# A nanobody against a DUF2087 domain-containing protein

The surface covered by this nanobody was a patch of strands and neighbouring loops on a DUF2087 domain-containing protein from Micrococcales. It presented an exposed tryptophan, a proline, several threonines and a group of acidic side chains.

Target sequence: MDRARSSDPTGVGDPAPATPPASVARFFRHGTLPVMPRRLADRDRVLAYVASRTLPVDDPVGERALTLRLAELTRDPVGLRRALVDAGLVTRTRDGAEYWRTRVTEFDAL

Starting nanobody: DVQLVESGGGLVQPGGSLRLSCAASESIAGIKILAWYRQGPGEQRELVAVILSSGSLYYADSVKGRFTISRDNAKNMVYLLMSNLRPEDTAVYYCNRNFRRPWGQGTQVTVSS

All structures were computed, and every verdict on binding was a prediction drawn from a modelled interface, with nothing measured. Residues are numbered sequentially along each chain, without an antibody numbering scheme. Each mutant was built from and compared with the template, meaning the best design up to that point.

## Contacts across the three CDRs

The first mutant was Ser56Asn/Phe99Leu. In CDR2, Ser56 had hydrogen-bonded to target Glu98, while Phe99 in CDR3 had rested on the target's Thr102, Arg103 and Val104. The pair was predicted to bind far better and became the template. Asn56 kept the hydrogen bond and Leu99 touched the same three residues, so the contacts did not explain the gain, and neither change could be credited alone.

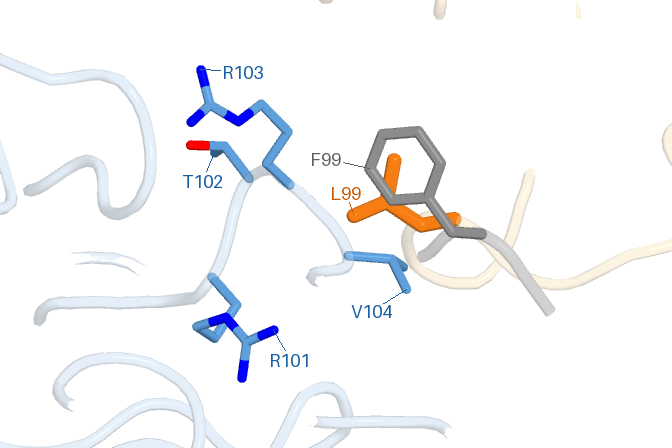
Phe99Leu beside target Arg101, Thr102, Arg103 and Val104, with the old side chain gray, the new one orange and the target's residues blue. Throughout, dashed lines are the polar contacts of just the one model drawn; a bond that most other predictions lack is treated as absent in the text.

Lys32Val/Tyr58Ser altered two loops. Lys32 in CDR1 had lain against target Asp59 and Pro60, forming a salt bridge with the aspartate, and Tyr58 in CDR2 had covered target Thr91 and Trp100. This mutant scored far below the template. Val32 retained only Pro60. Ser58 still touched Trp100 and hydrogen-bonded to the backbone of target Arg92, and binder Asn56 reached target Thr93. These additions apparently could not repay the loss of the salt bridge, the aromatic ring, or both.

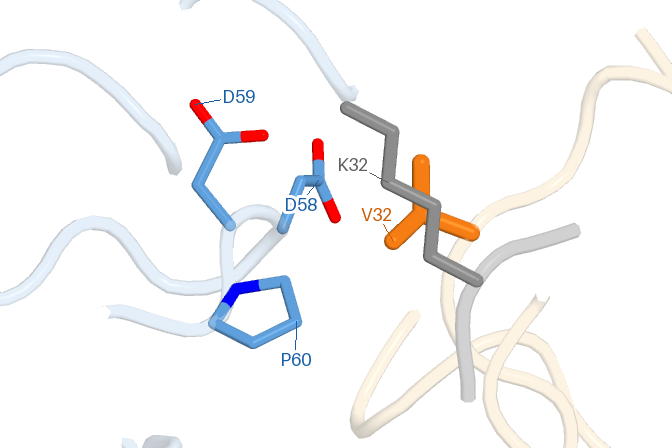
Lys32Val beside target Asp58, Asp59 and Pro60.

In Asn98Trp/Arg100Lys, both changes fell in CDR3. Asn98 had hydrogen-bonded to the backbone of target Val57 and Arg101, and Arg100 had formed a salt bridge with target Asp58. The prediction put this mutant far behind, and no reliable binding pose emerged. Lysine preserved the charge, whereas tryptophan replaced a small amide with a bulky ring, making position 98 the likelier but unproven cause.

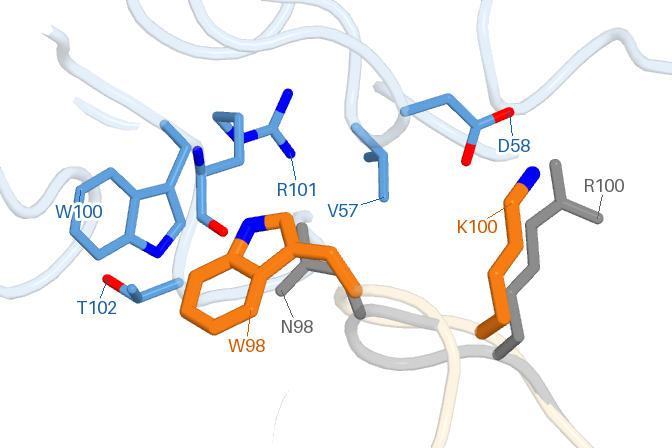
Asn98Trp/Arg100Lys laid onto the earlier design's pose, near target Val57, Asp58, Trp100 and Arg101.

Ile33Asp changed a CDR1 residue that had nestled against the target's Asp58, Asp59, Pro60 and Trp100. It was predicted to be severely damaging, and the model could not place the nanobody with confidence. A carboxylate here would probably have given up nonpolar contact with the two rings while being repelled by the two aspartates.

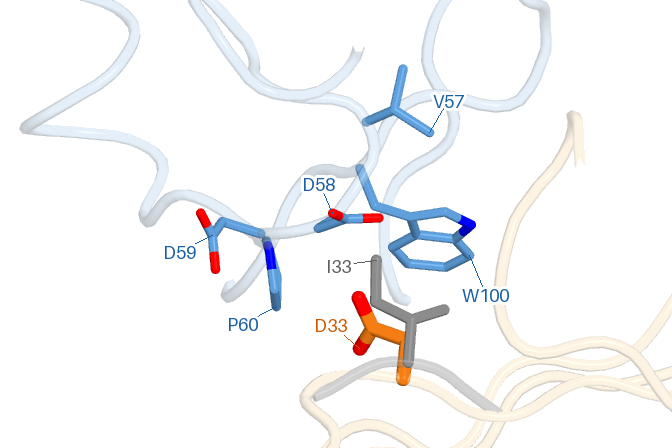
Ile33Asp laid onto the earlier design's pose, near target Asp58, Asp59, Pro60 and Trp100.

## Around the target's Trp100 and Glu98

Leu52Phe replaced a CDR2 leucine that had touched target Pro60, Glu98 and Trp100. The change was predicted to boost binding, and Phe52 was carried forward. The ring kept the same three partners. Nearby, binder Leu47 in the framework gained contact with Trp100 and Asn56 settled against Glu98, although Lys32 no longer packed against target Asp59. A broader, flatter side chain probably filled the space between the proline and the tryptophan more fully.

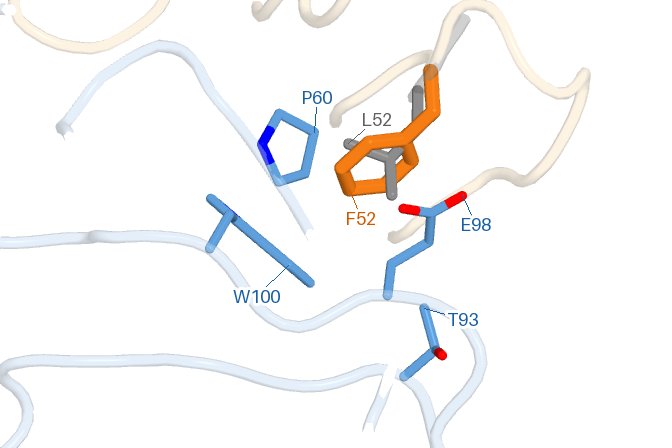
Leu52Phe among target Pro60, Thr93, Glu98 and Trp100.

Asn98Leu changed, on its own, the CDR3 residue that had bonded to the backbone of target Val57 and Arg101. Predicted binding was far worse. Leu98 leaned on target Trp100 but made neither hydrogen bond. Because leucine is close to asparagine in size, the missing amide was the likely reason: nonpolar contact seemed a poor exchange for satisfying the target's backbone.

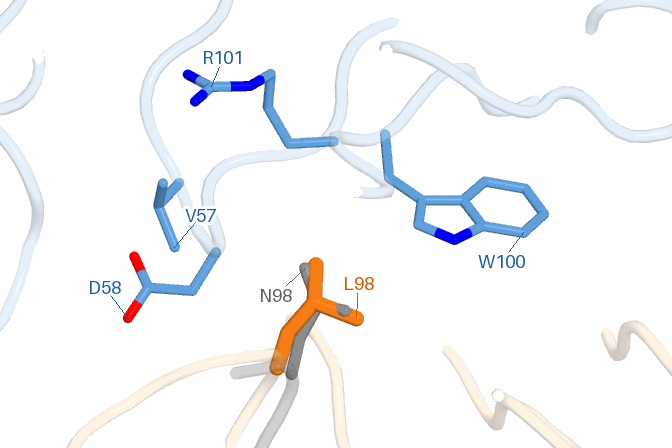
Asn98Leu near target Val57, Asp58, Trp100 and Arg101.

Ser54Asp concerned a CDR2 hydroxyl that had hydrogen-bonded to target Glu98. The mutant came out behind in the prediction. Asp54 placed its negative charge close to the glutamate, presumably turning an attraction into a repulsion.

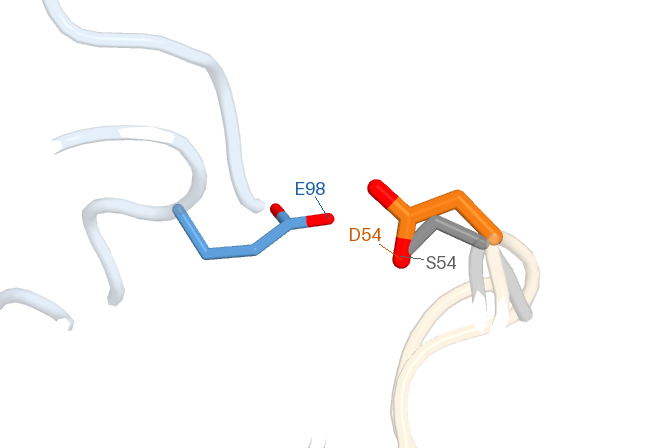
Ser54Asp beside target Glu98.

Ile33Val/Phe52Gly involved two residues that had shared target Pro60 and Trp100, with Ile33 also touching target Asp58 and Phe52 touching target Glu98. It scored far below the template and yielded no dependable pose. Valine removed one carbon and glycine an entire side chain, which together probably hollowed out the nonpolar centre of the interface.

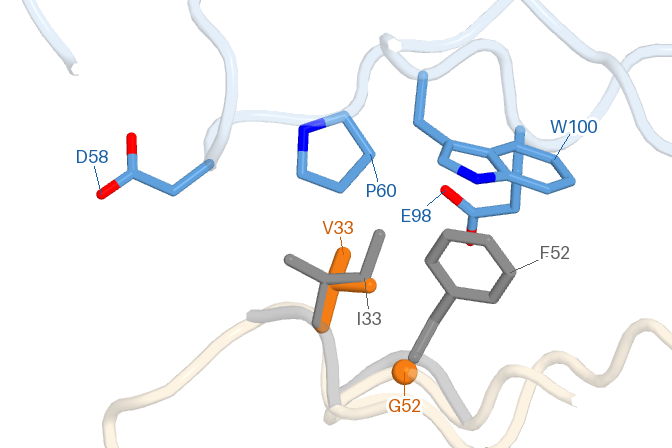
Ile33Val/Phe52Gly laid onto the earlier design's pose, near target Asp58, Pro60, Glu98 and Trp100.

## CDR2 and the target's strands

Leu57Ile/Tyr58Trp changed adjacent CDR2 residues. Leu57 had only grazed target Thr93, while Tyr58 had lain over target Thr91 and Trp100. The pair was predicted to be advantageous and became the template. Ile57 remained marginal, but Trp58 spanned Thr91, Thr93 and Trp100. Wider coverage of the strands by the indole ring was the likely benefit, although neither change was tested alone.

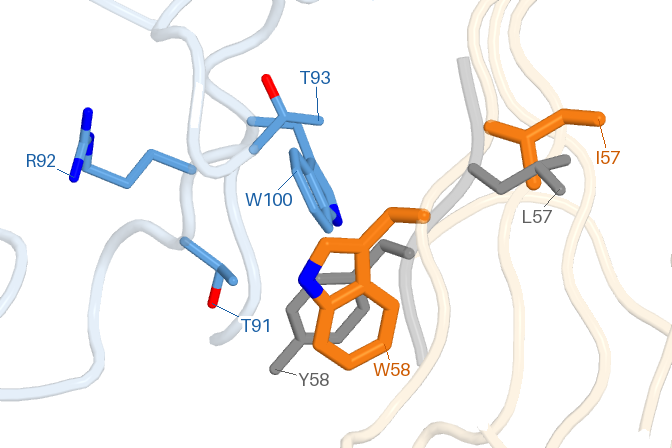
Leu57Ile/Tyr58Trp beside target Thr91, Arg92, Thr93 and Trp100.

Trp58Met/Arg97Tyr replaced that indole, which had covered the two threonines and the tryptophan, along with a CDR3 arginine that had no consistent target contact. The mutant was predicted to bind far worse, and its position on the target was uncertain. Flexible methionine may have been a poor substitute for a flat ring, or Tyr97 may have disturbed the shape of CDR3.

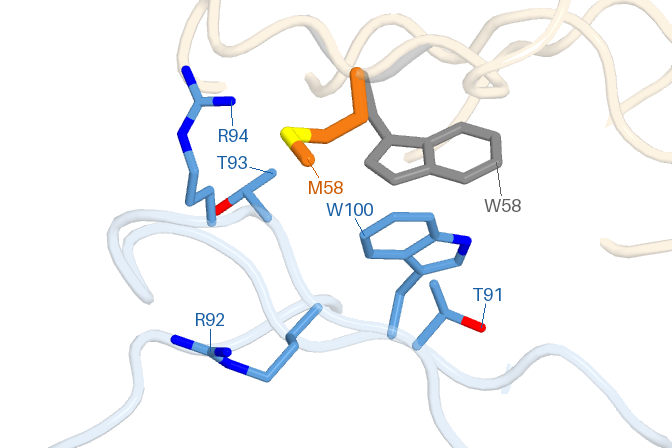
Trp58Met laid onto the earlier design's pose, near target Thr91, Thr93 and Trp100.

Phe52Leu restored the original residue where phenylalanine had contacted target Pro60, Glu98 and Trp100. The reversal was predicted to diminish binding. Leu52 kept all three partners, but its neighbours' contacts shifted: binder Leu47 lost Trp100, Asn56 stopped packing against Glu98, and Trp58 lost target Thr91. Ile33 gained target Asp58 and Asn56 gained target Thr93, apparently without compensating. Phenylalanine thus beat leucine in two backgrounds, perhaps by seating the surrounding residues better.

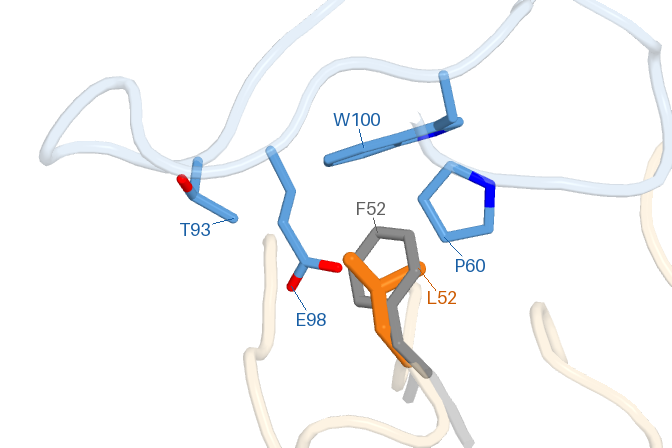
Phe52Leu among target Pro60, Thr93, Glu98 and Trp100.

## The centre and rim of the interface

Phe52Val/Asn98Val removed both the ring against target Pro60, Glu98 and Trp100 and the amide bonded to the backbone of target Val57 and Arg101. This mutant fell far behind in the prediction, with no trustworthy pose. Valine could supply neither the ring's area nor the hydrogen bonds, so both changes plausibly contributed.

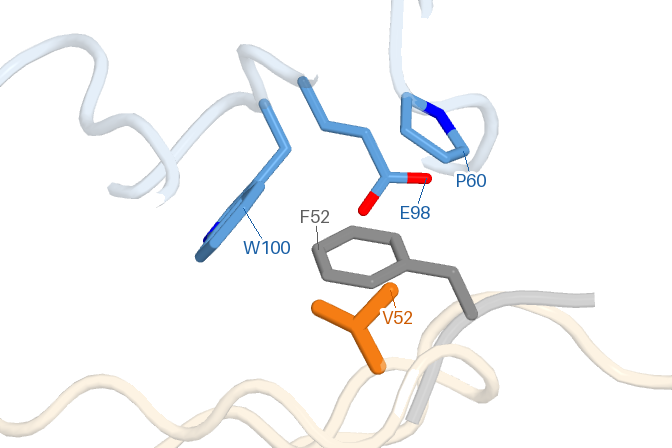
Phe52Val near target Pro60, Glu98 and Trp100.

Asn98Phe/Pro102Gly paired a change at the same backbone-bonding asparagine with one at a CDR3 proline that had made no lasting target contact. It was predicted to be severely damaging. Phe98 pressed against target Trp100, Arg101 and Thr102, while Gly102 stayed uninvolved. Binder Ile33 and Leu47 both lost Trp100, though Ile33 gained target Asp58. The ring probably sacrificed the hydrogen bonds and crowded its neighbours, and glycine may also have loosened the loop.

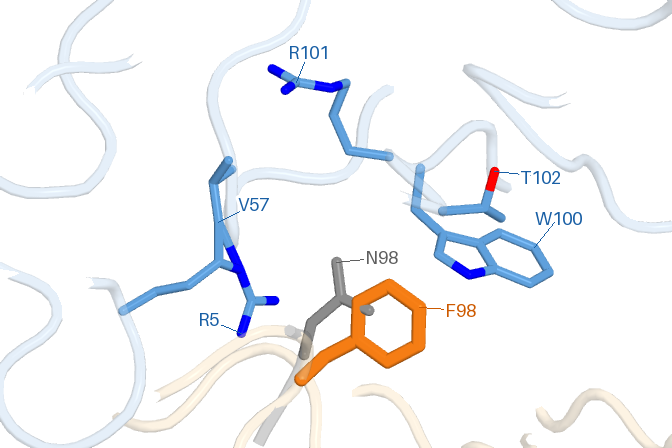
Asn98Phe near target Val57, Trp100, Arg101 and Thr102.

In Glu26Asp/Leu99Lys, the CDR1 glutamate had lacked a regular target partner, whereas Leu99 in this template had nestled among the target's Val57, Arg101, Thr102, Arg103 and Val104. The mutant scored far below the template. Asp26 also found no steady partner. Lys99 exchanged all that packing for a hydrogen bond to the Thr102 backbone, and binder Leu47 lost target Trp100. The lysine was the likelier cause, since it brought a positive charge to a partly nonpolar site bordered by arginines.

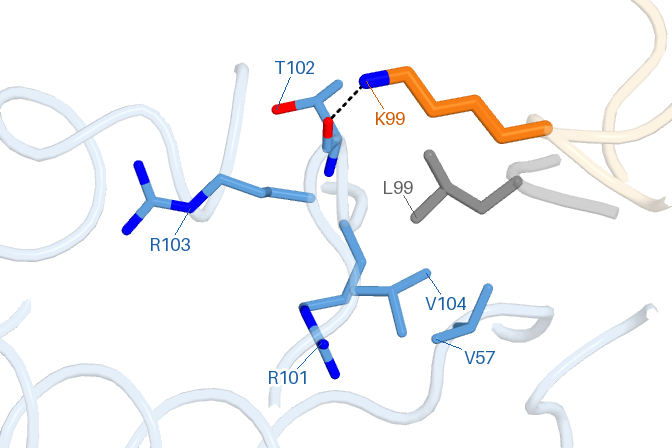
Leu99Lys near target Val57, Arg101, Thr102, Arg103 and Val104.

Ser54Gly/Pro102Ser removed the hydroxyl bonded to target Glu98 and the CDR3 proline that lacked a stable contact. The pair was predicted to be tolerated, scoring about level with the template, which was retained. Neither new residue held on to the target, and binder Leu47 lost target Trp100. The Ser54 hydrogen bond therefore seemed dispensable, suggesting that Ser54Asp had suffered mainly from its charge.

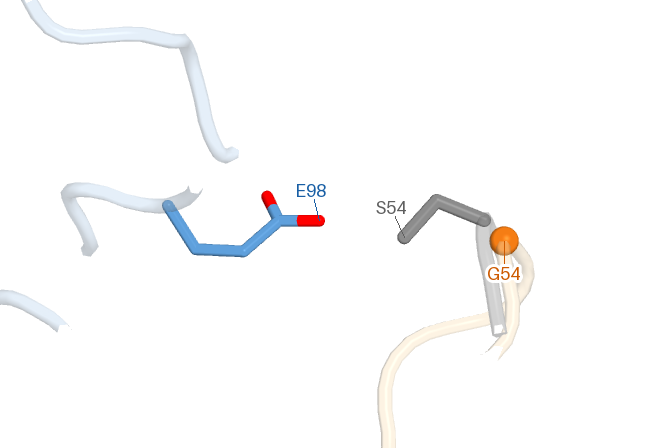
Ser54Gly beside target Glu98.

Val50Pro/Phe52Trp changed two CDR2 residues that had both touched target Trp100, with Phe52 also meeting target Pro60 and Glu98. Far worse binding was predicted, and the model settled on no convincing pose. Proline may have distorted the binder's strand, or tryptophan may have been too large, but the pair could not separate these explanations.

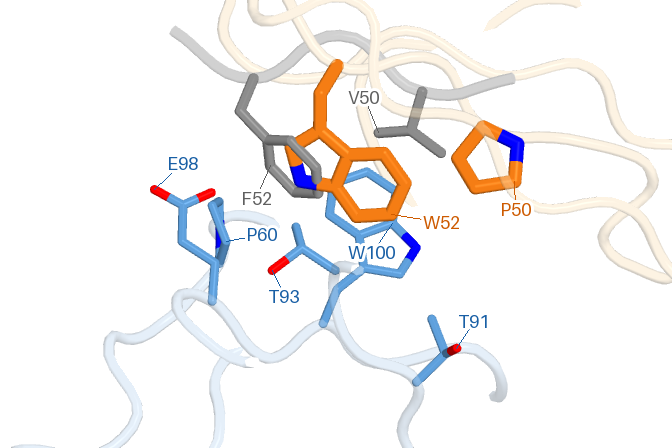
Val50Pro/Phe52Trp laid onto the earlier design's pose, near target Pro60, Glu98 and Trp100.

## What the target's surface favored

The best design overall carried Leu52Phe/Ser56Asn/Leu57Ile/Tyr58Trp/Phe99Leu. It was predicted to bind far better than the starting nanobody, with a confidently modelled interface.

Final nanobody: DVQLVESGGGLVQPGGSLRLSCAASESIAGIKILAWYRQGPGEQRELVAVIFSSGNIWYADSVKGRFTISRDNAKNMVYLLMSNLRPEDTAVYYCNRNLRRPWGQGTQVTVSS

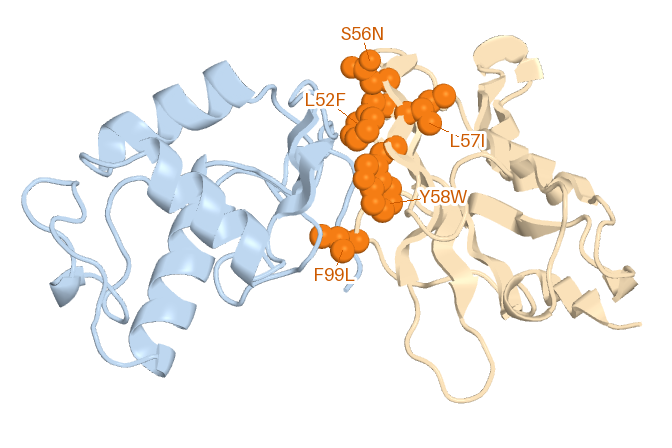
The whole final complex, with the target pale blue, the binder pale orange and the side chains that differ from the start as orange spheres.

The predictions favored a nonpolar cluster around target Trp100, formed by binder Ile33, Leu47, Val50, Phe52 and Trp58. Phenylalanine was preferred to leucine at position 52, beside target Pro60, and a broad aromatic ring appeared to suit position 58, over target Thr91 and Thr93. In CDR3, they favored asparagine at position 98 for its backbone hydrogen bonds, and leucine at position 99 against the target's Val57 and Arg101 to Val104.

At the acidic rim, the best design kept binder Lys32 and Arg100 paired with target Asp59 and Asp58, although neither salt bridge was tested alone. Neutral Ser54 and Asn56 met target Glu98, with the serine apparently optional. The predictions argued against negative charge at binder positions 33 and 54, nonpolar replacements for Asn98 and, less certainly because the changes came in pairs, lysine at position 99 and much smaller side chains at positions 52 and 58.